Engineer: This site mixes greasy and aromatic side chains with charged ones, across helix, strand and loop. A binder has to cover the nonpolar parts without stranding a charge away from water. The target is a VOC domain-containing protein from Actinomycetes.

Target sequence: MTTSAMPPDVSGFGRVTQIAWVTDDLDATEAMLSAVFGVKKWTRIPDVHFGPETCTYRGAPADFTATIALSYLDDMQLELILPVSGTSIYTEFLERNSAGLHHVCVEPPDLDVALDHATSQGMEVVQDGVMPGGMRFAYLSAPAAALPYMELVFVPPEIRAFYDYIKNEQA

Starting nanobody: DVQLQESGGGLVQAGGSLRLSCAASGSVSSFSAMGWWRQAPGKEREFVARITRDGDIKLADSVKGRFTISIDSAENTLALQMNRLKPEDTAVYYCFALGNFFYWGQGTQVTVSS

Predicted starting complex, target first:
Amino acid sequence: MTTSAMPPDVSGFGRVTQIAWVTDDLDATEAMLSAVFGVKKWTRIPDVHFGPETCTYRGAPADFTATIALSYLDDMQLELILPVSGTSIYTEFLERNSAGLHHVCVEPPDLDVALDHATSQGMEVVQDGVMPGGMRFAYLSAPAAALPYMELVFVPPEIRAFYDYIKNEQA
Amino acid sequence: DVQLQESGGGLVQAGGSLRLSCAASGSVSSFSAMGWWRQAPGKEREFVARITRDGDIKLADSVKGRFTISIDSAENTLALQMNRLKPEDTAVYYCFALGNFFYWGQGTQVTVSS
Repeated sequence: MTTSAMPPDVSGFGRVTQIAWVTDDLDATEAMLSAVFGVKKWTRIPDVHFGPETCTYRGAPADFTATIALSYLDDMQLELILPVSGTSIYTEFLERNSAGLHHVCVEPPDLDVALDHATSQGMEVVQDGVMPGGMRFAYLSAPAAALPYMELVFVPPEIRAFYDYIKNEQA
Repeated sequence: DVQLQESGGGLVQAGGSLRLSCAASGSVSSFSAMGWWRQAPGKEREFVARITRDGDIKLADSVKGRFTISIDSAENTLALQMNRLKPEDTAVYYCFALGNFFYWGQGTQVTVSS
């Protein structure tokens, strides 16, 4: 055999595709990560609303807003999250910590199957929803195991195309 | 809720020209960037061109010198002027806009016959 016999998604969750930070100073965090990683550009999506119609925060309808900044280091997406208004796992994070590394993200081949598996193993979905364009996300927590949040996402083709645009801005 | 609508696609002979337009339901000046990309049958989609609100232009190497991207403020449209078309330019062309979210059009077919 000239290649691995296993597919890239050996965990059933897929590969880690994103590393994300929560910050209270987006300009400073962008500047530092740009200097450290050599990232050339950040794309900001200001005032993204996670509303009660499609999003949940700890079992209740969500109502929070955040500014998202995205960039790429090769194939790894870098995400910065600046909470703007409302309560979320991001505001919880800043209440307990200084700004810092918040989660990793995976893109499982079947989001619902992956969520069922993770919850059967004792992880808890603490924030989830559907965003414009049909992107789905879910944050899993396992605090007794001292794990970071894990985000599981489904990325539809139009959002994939936007991610390819962001990646192309680095070239 | 932003809607983008492409127009200007069609069939053209190699060496010919086409002008694509993308109309937006809001002011085109409100987006931080607008642009075009394309997808040929059996191929991955590829970047074509984008223009930022500040007027910074990026073009794919394969179209430099042949394609021009611009904003037409009077008509409130994004335009792509495509000159010296080649059969390799055959694709569905999609408009995109980056504002408070990202937005895509439905695409318009461009076919360049040899």

Analyst: Every structure and outcome here is a computed prediction, with no lab measurement behind it. Numbering is sequential along each chain, and all mutations are in the nanobody. At the start, its CDR3 meets target P132 and F162, while framework residues and CDR2 lie along the helical stretch from target E158 to E169.

Engineer: If we swap in F to Y at position 101, in CDR3, does the nanobody hold on any differently?

Analyst: Not really; predicted binding is the same. Either ring rests on target P132, and the hydroxyl finds no evident partner. We keep F101.

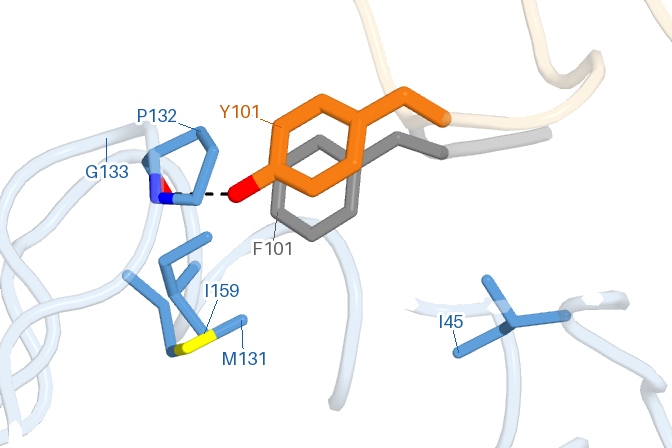
F to Y at position 101 near target P132, with the old side chain gray, the new one orange and target residues blue. Throughout, dashed lines are the polar contacts of just the one model drawn; the text counts only contacts that most of the models share.

Engineer: Is S to R at position 30, with N to S at position 100, deleterious?

Analyst: No, the pair is predicted to be neutral. Position 30 in CDR1 has no stable contact either way. In CDR3, N100 grazes target I45 and P46, and serine grazes only I45. Binder L98 gains target Y165, but neither mutation is kept.

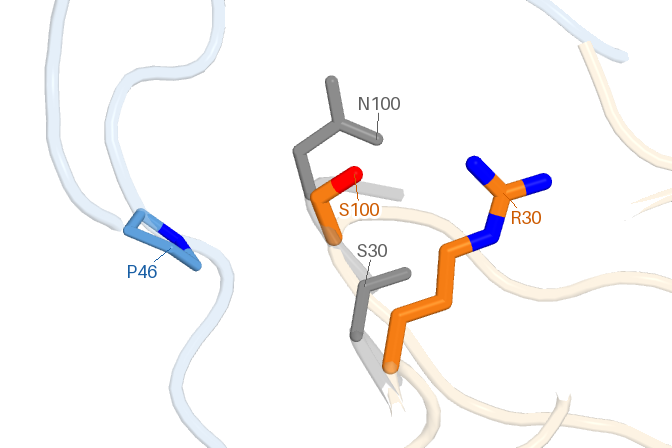
N to S at position 100 and S to R at position 30, with target P46.

Engineer: Is it true that R to A at position 50, in CDR2, leaves binding unaffected?

Analyst: No, predicted binding rises. R50 lies against target Y165 and forms a salt bridge with target E169, but it also sits near the positive target K41. Alanine only brushes Y165, and the pose shifts: framework W37 and F47 settle on target F162 and Y165, while contacts with target N168 are lost. Shedding bulk and repulsion may be worth more than the salt bridge. This becomes the best design so far.

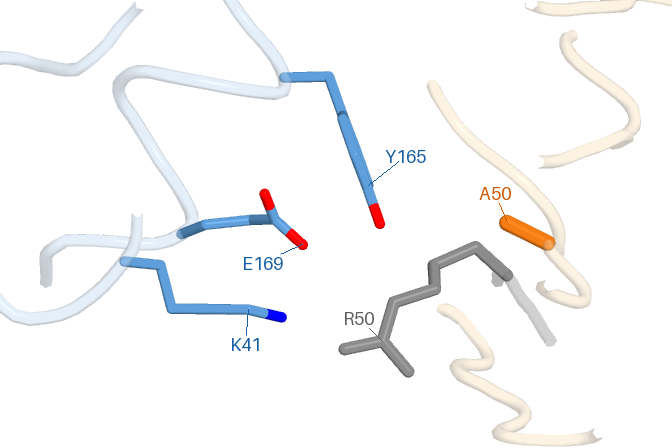
R to A at position 50, with target K41, Y165 and E169.

Engineer: Might S to T at position 32, with F to Y at position 102, bind more poorly?

Analyst: Yes, much poorer binding is expected. In CDR1, S32 skims target R44, and threonine also skims P46. In CDR3, F102 nestles among target I45, I159, F162 and Y163; tyrosine keeps the first three and hydrogen bonds to Y163. Binder W37 loses target F162, but these modest changes hardly explain the drop. The pair is discarded.

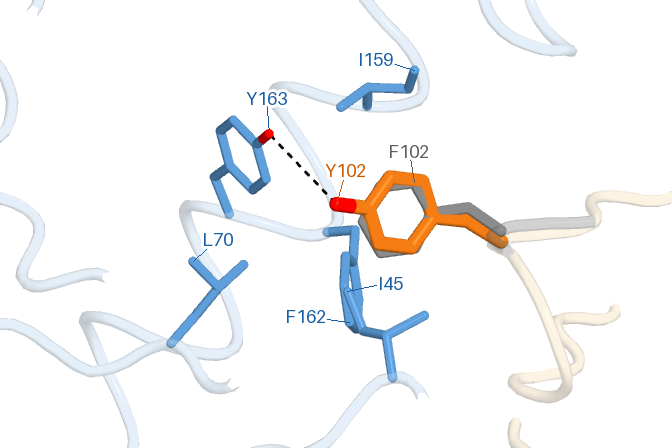
F to Y at position 102, with target I45, I159, F162 and Y163.

Engineer: With A to V at position 33 and F to Y at position 102, does the hold change?

Analyst: Yes, it is predicted to hold better. A33 in CDR1 has no lasting contact, whereas valine just reaches target Y165, and binder A50 now packs there too. Y102 keeps the phenylalanine's contacts and adds the hydrogen bond to target Y163. Since both trials share Y102, the previous drop probably involves T32. Both mutations enter the best design so far.

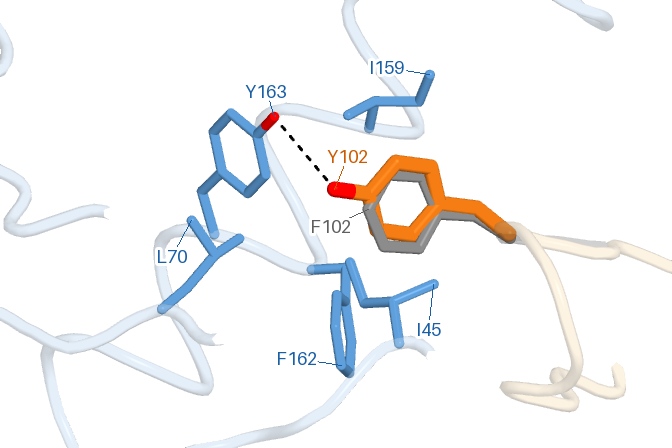
F to Y at position 102, among target I45, L70, I159, F162 and Y163.

Engineer: Is G to R at position 99, in CDR3, deleterious?

Analyst: Yes, strongly so in the prediction. Glycine lightly touches target I45 and P46, and with arginine no reliable binding arrangement emerges. A long, charged chain may be hard to accommodate here, though there are no contacts to confirm that. G99 stays.

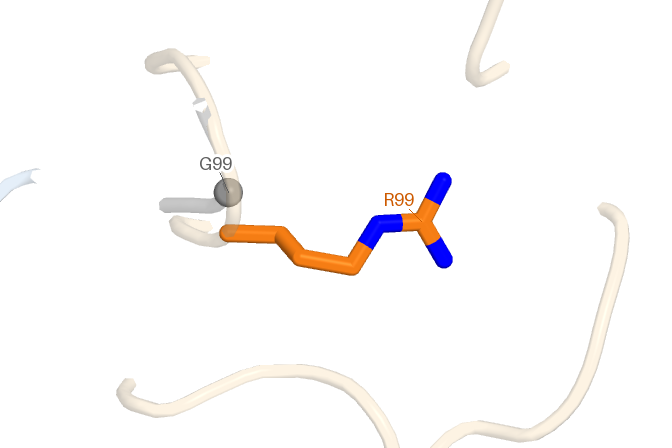
G to R at position 99, with no target residue near enough to be drawn.

Engineer: Would F to Y at position 96, with Y to R at position 102, leave binding unaffected?

Analyst: No, predicted binding drops sharply. F96 in CDR3 lies on target F162, and Y102 occupies the largely nonpolar patch beside it. The variant cannot be placed with confidence. Putting a charge in that patch is a plausible cause, but the new hydroxyl at 96 could contribute. Neither is kept.

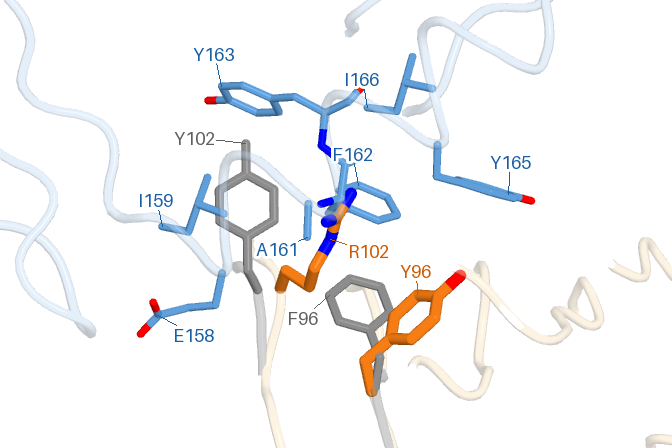
Y to R at position 102 and F to Y at position 96, laid onto the earlier pose beside target I159, F162 and Y163.

Engineer: Might G to I at position 99, with F to W at position 101, bind more poorly?

Analyst: No; it is predicted to bind better. Isoleucine, like glycine, only brushes target I45 and P46. F101 by now contacts target V48, M131, P132 and I159. Tryptophan trades I159 for M135 and hydrogen bonds to the backbone of P132, which its ring NH allows. Binder V33 gains target F162, while Y102 loses its hydrogen bond. The contacts point toward W101, though I99 may share the credit. This is now the best design so far.

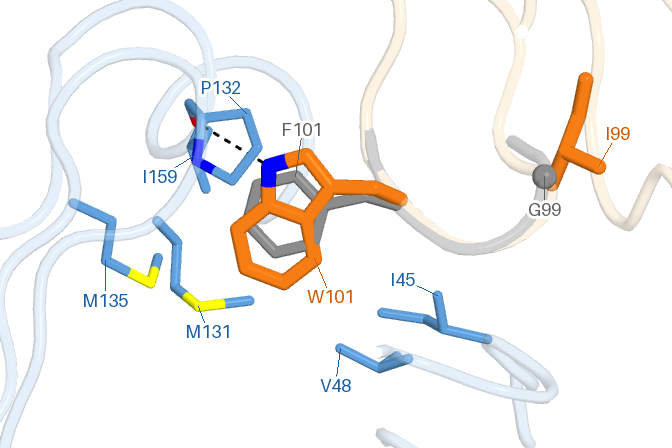
F to W at position 101 and G to I at position 99, with target V48, M131, P132 and M135.

Engineer: If we swap in L to F at position 98, in CDR3, is the grip any different?

Analyst: Yes, it is predicted to lose much of its hold. Leucine sits against target I45 and F162. Phenylalanine also reaches target T43, Y165 and I166, but binder V33 and W37 both lose F162. The larger ring seems to gain its contacts at its neighbors' expense. L98 stays.

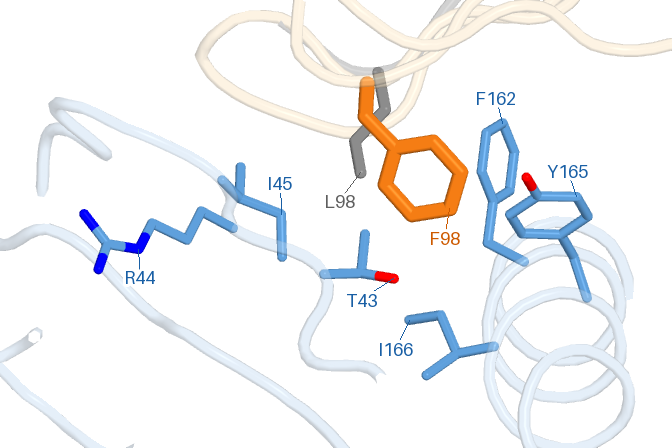
L to F at position 98, with target T43, I45, F162, Y165 and I166.

Engineer: Is A to V at position 50 deleterious?

Analyst: No, it is predicted to be neutral. Both side chains pack against target Y165. Binder V33 loses that contact, and Y102 regains its bond to target Y163. There appears to be room for either small residue, and we keep alanine.

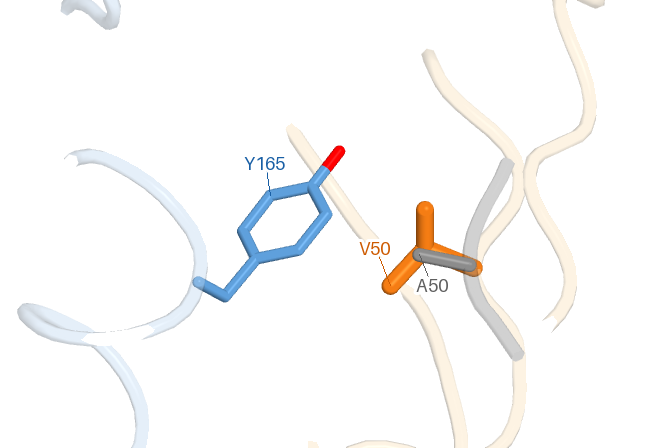
A to V at position 50, beside target Y165.

Engineer: Is it true that N to Y at position 100 makes no difference?

Analyst: No, predicted binding falls. Asparagine skims target I45 through V48, whereas tyrosine leans on D47 alone. A bulky ring may be a poor match for that acidic loop residue, although the contacts leave the cause uncertain. N100 stays.

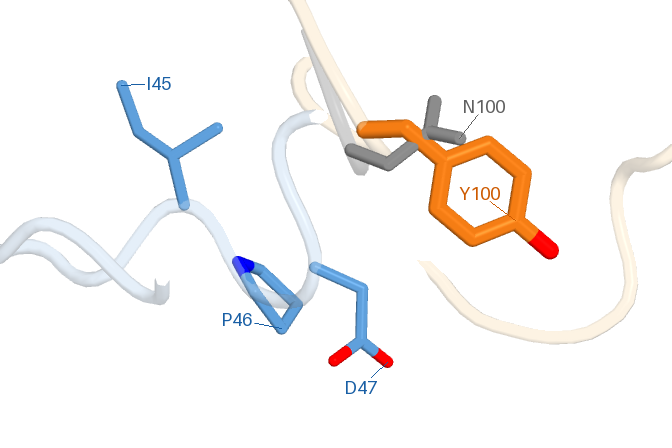
N to Y at position 100, with target I45, P46 and D47.

Engineer: Might I to T at position 99, with Y to H at position 102, bind more poorly?

Analyst: Yes, far poorer binding is expected. Threonine keeps the light contacts at 99, but histidine holds only target I159 and F162, giving up I45 and Y163. Binder S32 loses a hydrogen bond to the target R44 backbone, and V33 loses target F162 and Y165. The smaller, more polar ring may underfill the patch, though T99 is not cleared. Both are dropped.

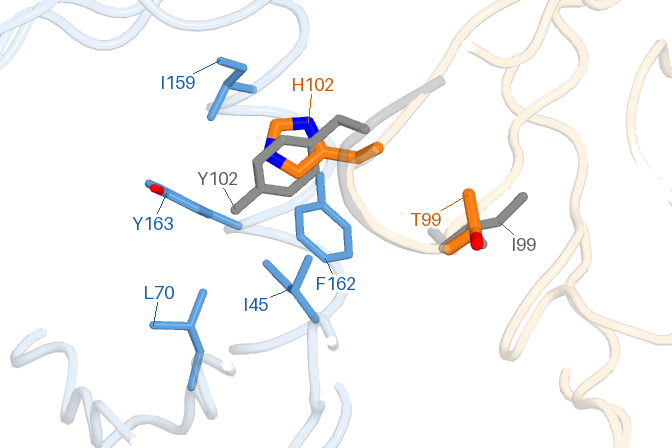
Y to H at position 102 and I to T at position 99, with target I45, I159, F162 and Y163.

Engineer: Does Y to K at position 102, by itself, change the hold?

Analyst: Yes, the predicted hold is far weaker, with no dependable pose. Lysine replaces the ring that spans target I45, I159, F162 and Y163 with a flexible, charged chain. This single mutation supports the idea that the patch wants a nonpolar surface. Y102 stays.

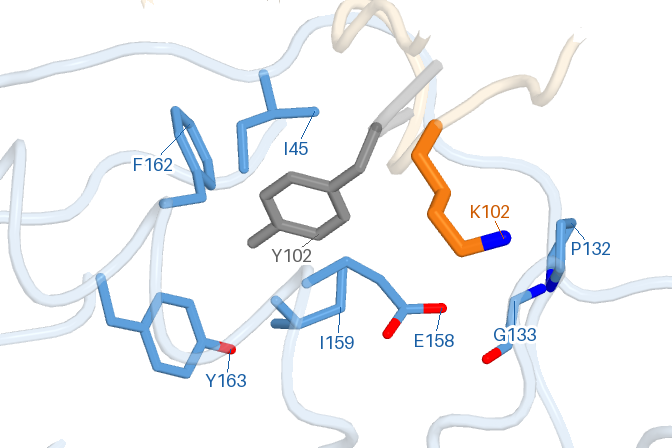
Y to K at position 102, with target I45, I159, F162 and Y163.

Engineer: Is D to T at position 56, with L to P at position 98, deleterious?

Analyst: Yes, severely, by prediction. Position 56 in CDR2 grazes target K41 either way, and proline retains leucine's partners, target I45 and F162. Binder N100 even gains a backbone hydrogen bond to target P46, so the contacts don't explain the loss. Proline may strain CDR3, or removing the acid near K41 may matter. Neither is kept.

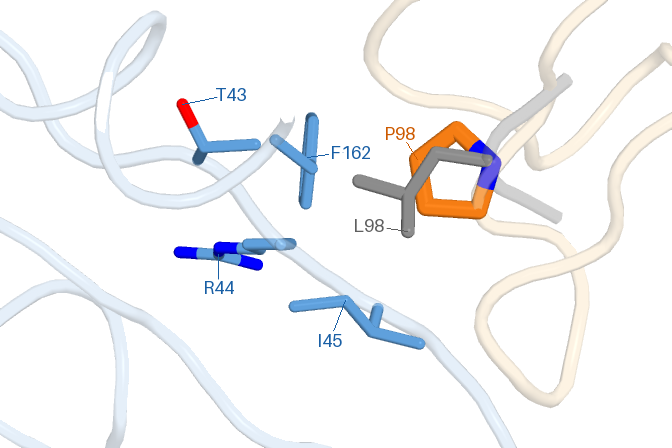
L to P at position 98, with target T43, R44, I45 and F162.

Engineer: Would I to L at position 99, with W to E at position 101, leave binding unaffected?

Analyst: No, predicted binding plunges, and no trustworthy placement remains. The change at lightly engaged position 99 is conservative. Glutamate is the likelier cause, since it removes the ring covering target V48, M131, P132 and M135 and offers them a charge. The pair is discarded.

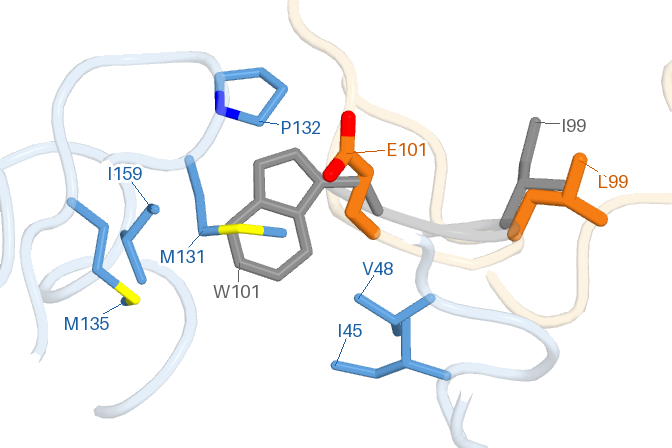
W to E at position 101 and I to L at position 99, laid onto the earlier pose near target V48, M131, P132 and M135.

Engineer: Might V to Y at position 33, with D to E at position 56, bind more poorly?

Analyst: Yes, poorer binding is expected. Valine contacts target F162 and Y165; tyrosine keeps Y165, gives up F162, reaches T43 and hydrogen bonds to E169. Binder A50 loses target Y165. E56 drifts from target K41, while binder K58 comes near that like charge. Crowding or repulsion could be responsible, and neither mutation stays.

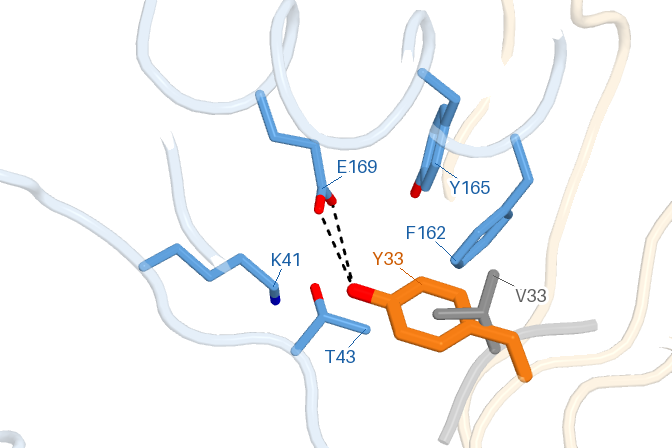
V to Y at position 33, with target T43, F162, Y165 and E169.

Engineer: With T to I at position 52 and N to M at position 100, is the hold different?

Analyst: Yes, it is predicted to be much weaker, and the pose becomes uncertain. T52 in CDR2 brushes target K41 and Y165, and N100 brushes the stretch around target D47. Both mutations put larger, greasy groups near charges, but I can't separate their effects. We keep the originals.

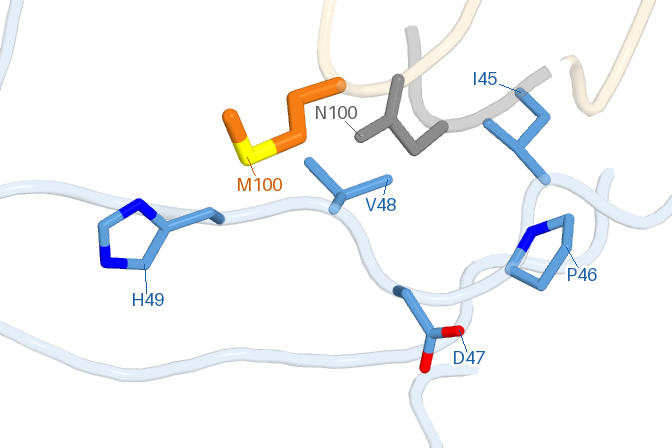
N to M at position 100, with target I45, P46, D47 and V48.

Engineer: Is Y to F at position 102 deleterious?

Analyst: No, it is predicted to be neutral. Both rings contact target I45, I159, F162 and Y163. The hydroxyl looks dispensable here, which hints that V33 drove their earlier joint gain. Y102 is retained.

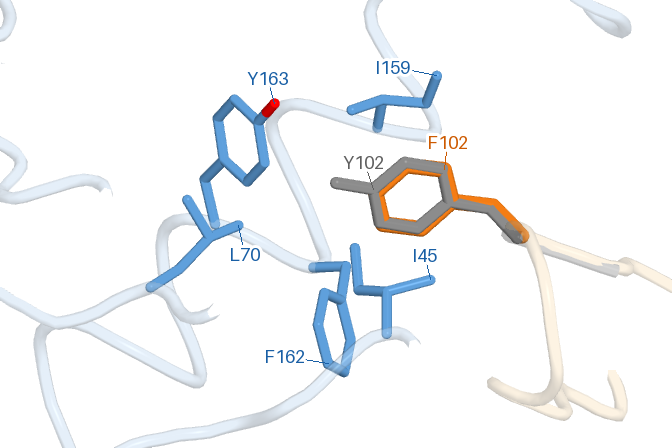
Y to F at position 102, with target I45, I159, F162 and Y163.

Engineer: Which design is best overall?

Analyst: The one carrying A to V at position 33, R to A at 50, G to I at 99, F to W at 101 and F to Y at 102. It is predicted to bind far better than the start, with a confidently modelled interface.

Final nanobody: DVQLQESGGGLVQAGGSLRLSCAASGSVSSFSVMGWWRQAPGKEREFVAAITRDGDIKLADSVKGRFTISIDSAENTLALQMNRLKPEDTAVYYCFALINWYYWGQGTQVTVSS

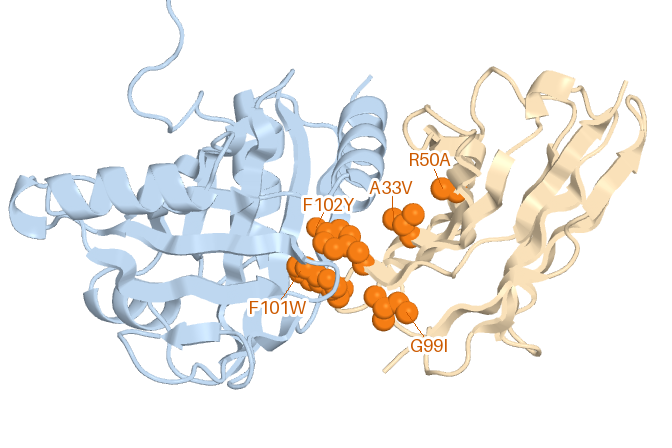
The final complex, with the target pale blue, the nanobody pale orange and side chains that differ from the start as orange spheres.

Engineer: So what does this target want from a binder?

Analyst: The predictions favor well-fitted nonpolar packing around target F162 and Y165, supplied by binder V33, W37, F47, A50, F96 and L98. They favor alanine or valine at 50, a compact valine at 33, and leucine over phenylalanine or proline at 98. Position 102 wants phenylalanine or tyrosine against target I45, I159, F162 and Y163. Position 101 wants an aromatic ring over target P132, with tryptophan, alongside I99, faring best. Binder S32 and K58 add hydrogen bonds to the target backbone at R44 and N168.

The predictions argue against arginine at 50 or 99, tyrosine at 100, and charge at 102 and probably 101. They also warn against chasing an extra contact or hydrogen bond with a side chain that pushes its neighbors off target F162 and Y165.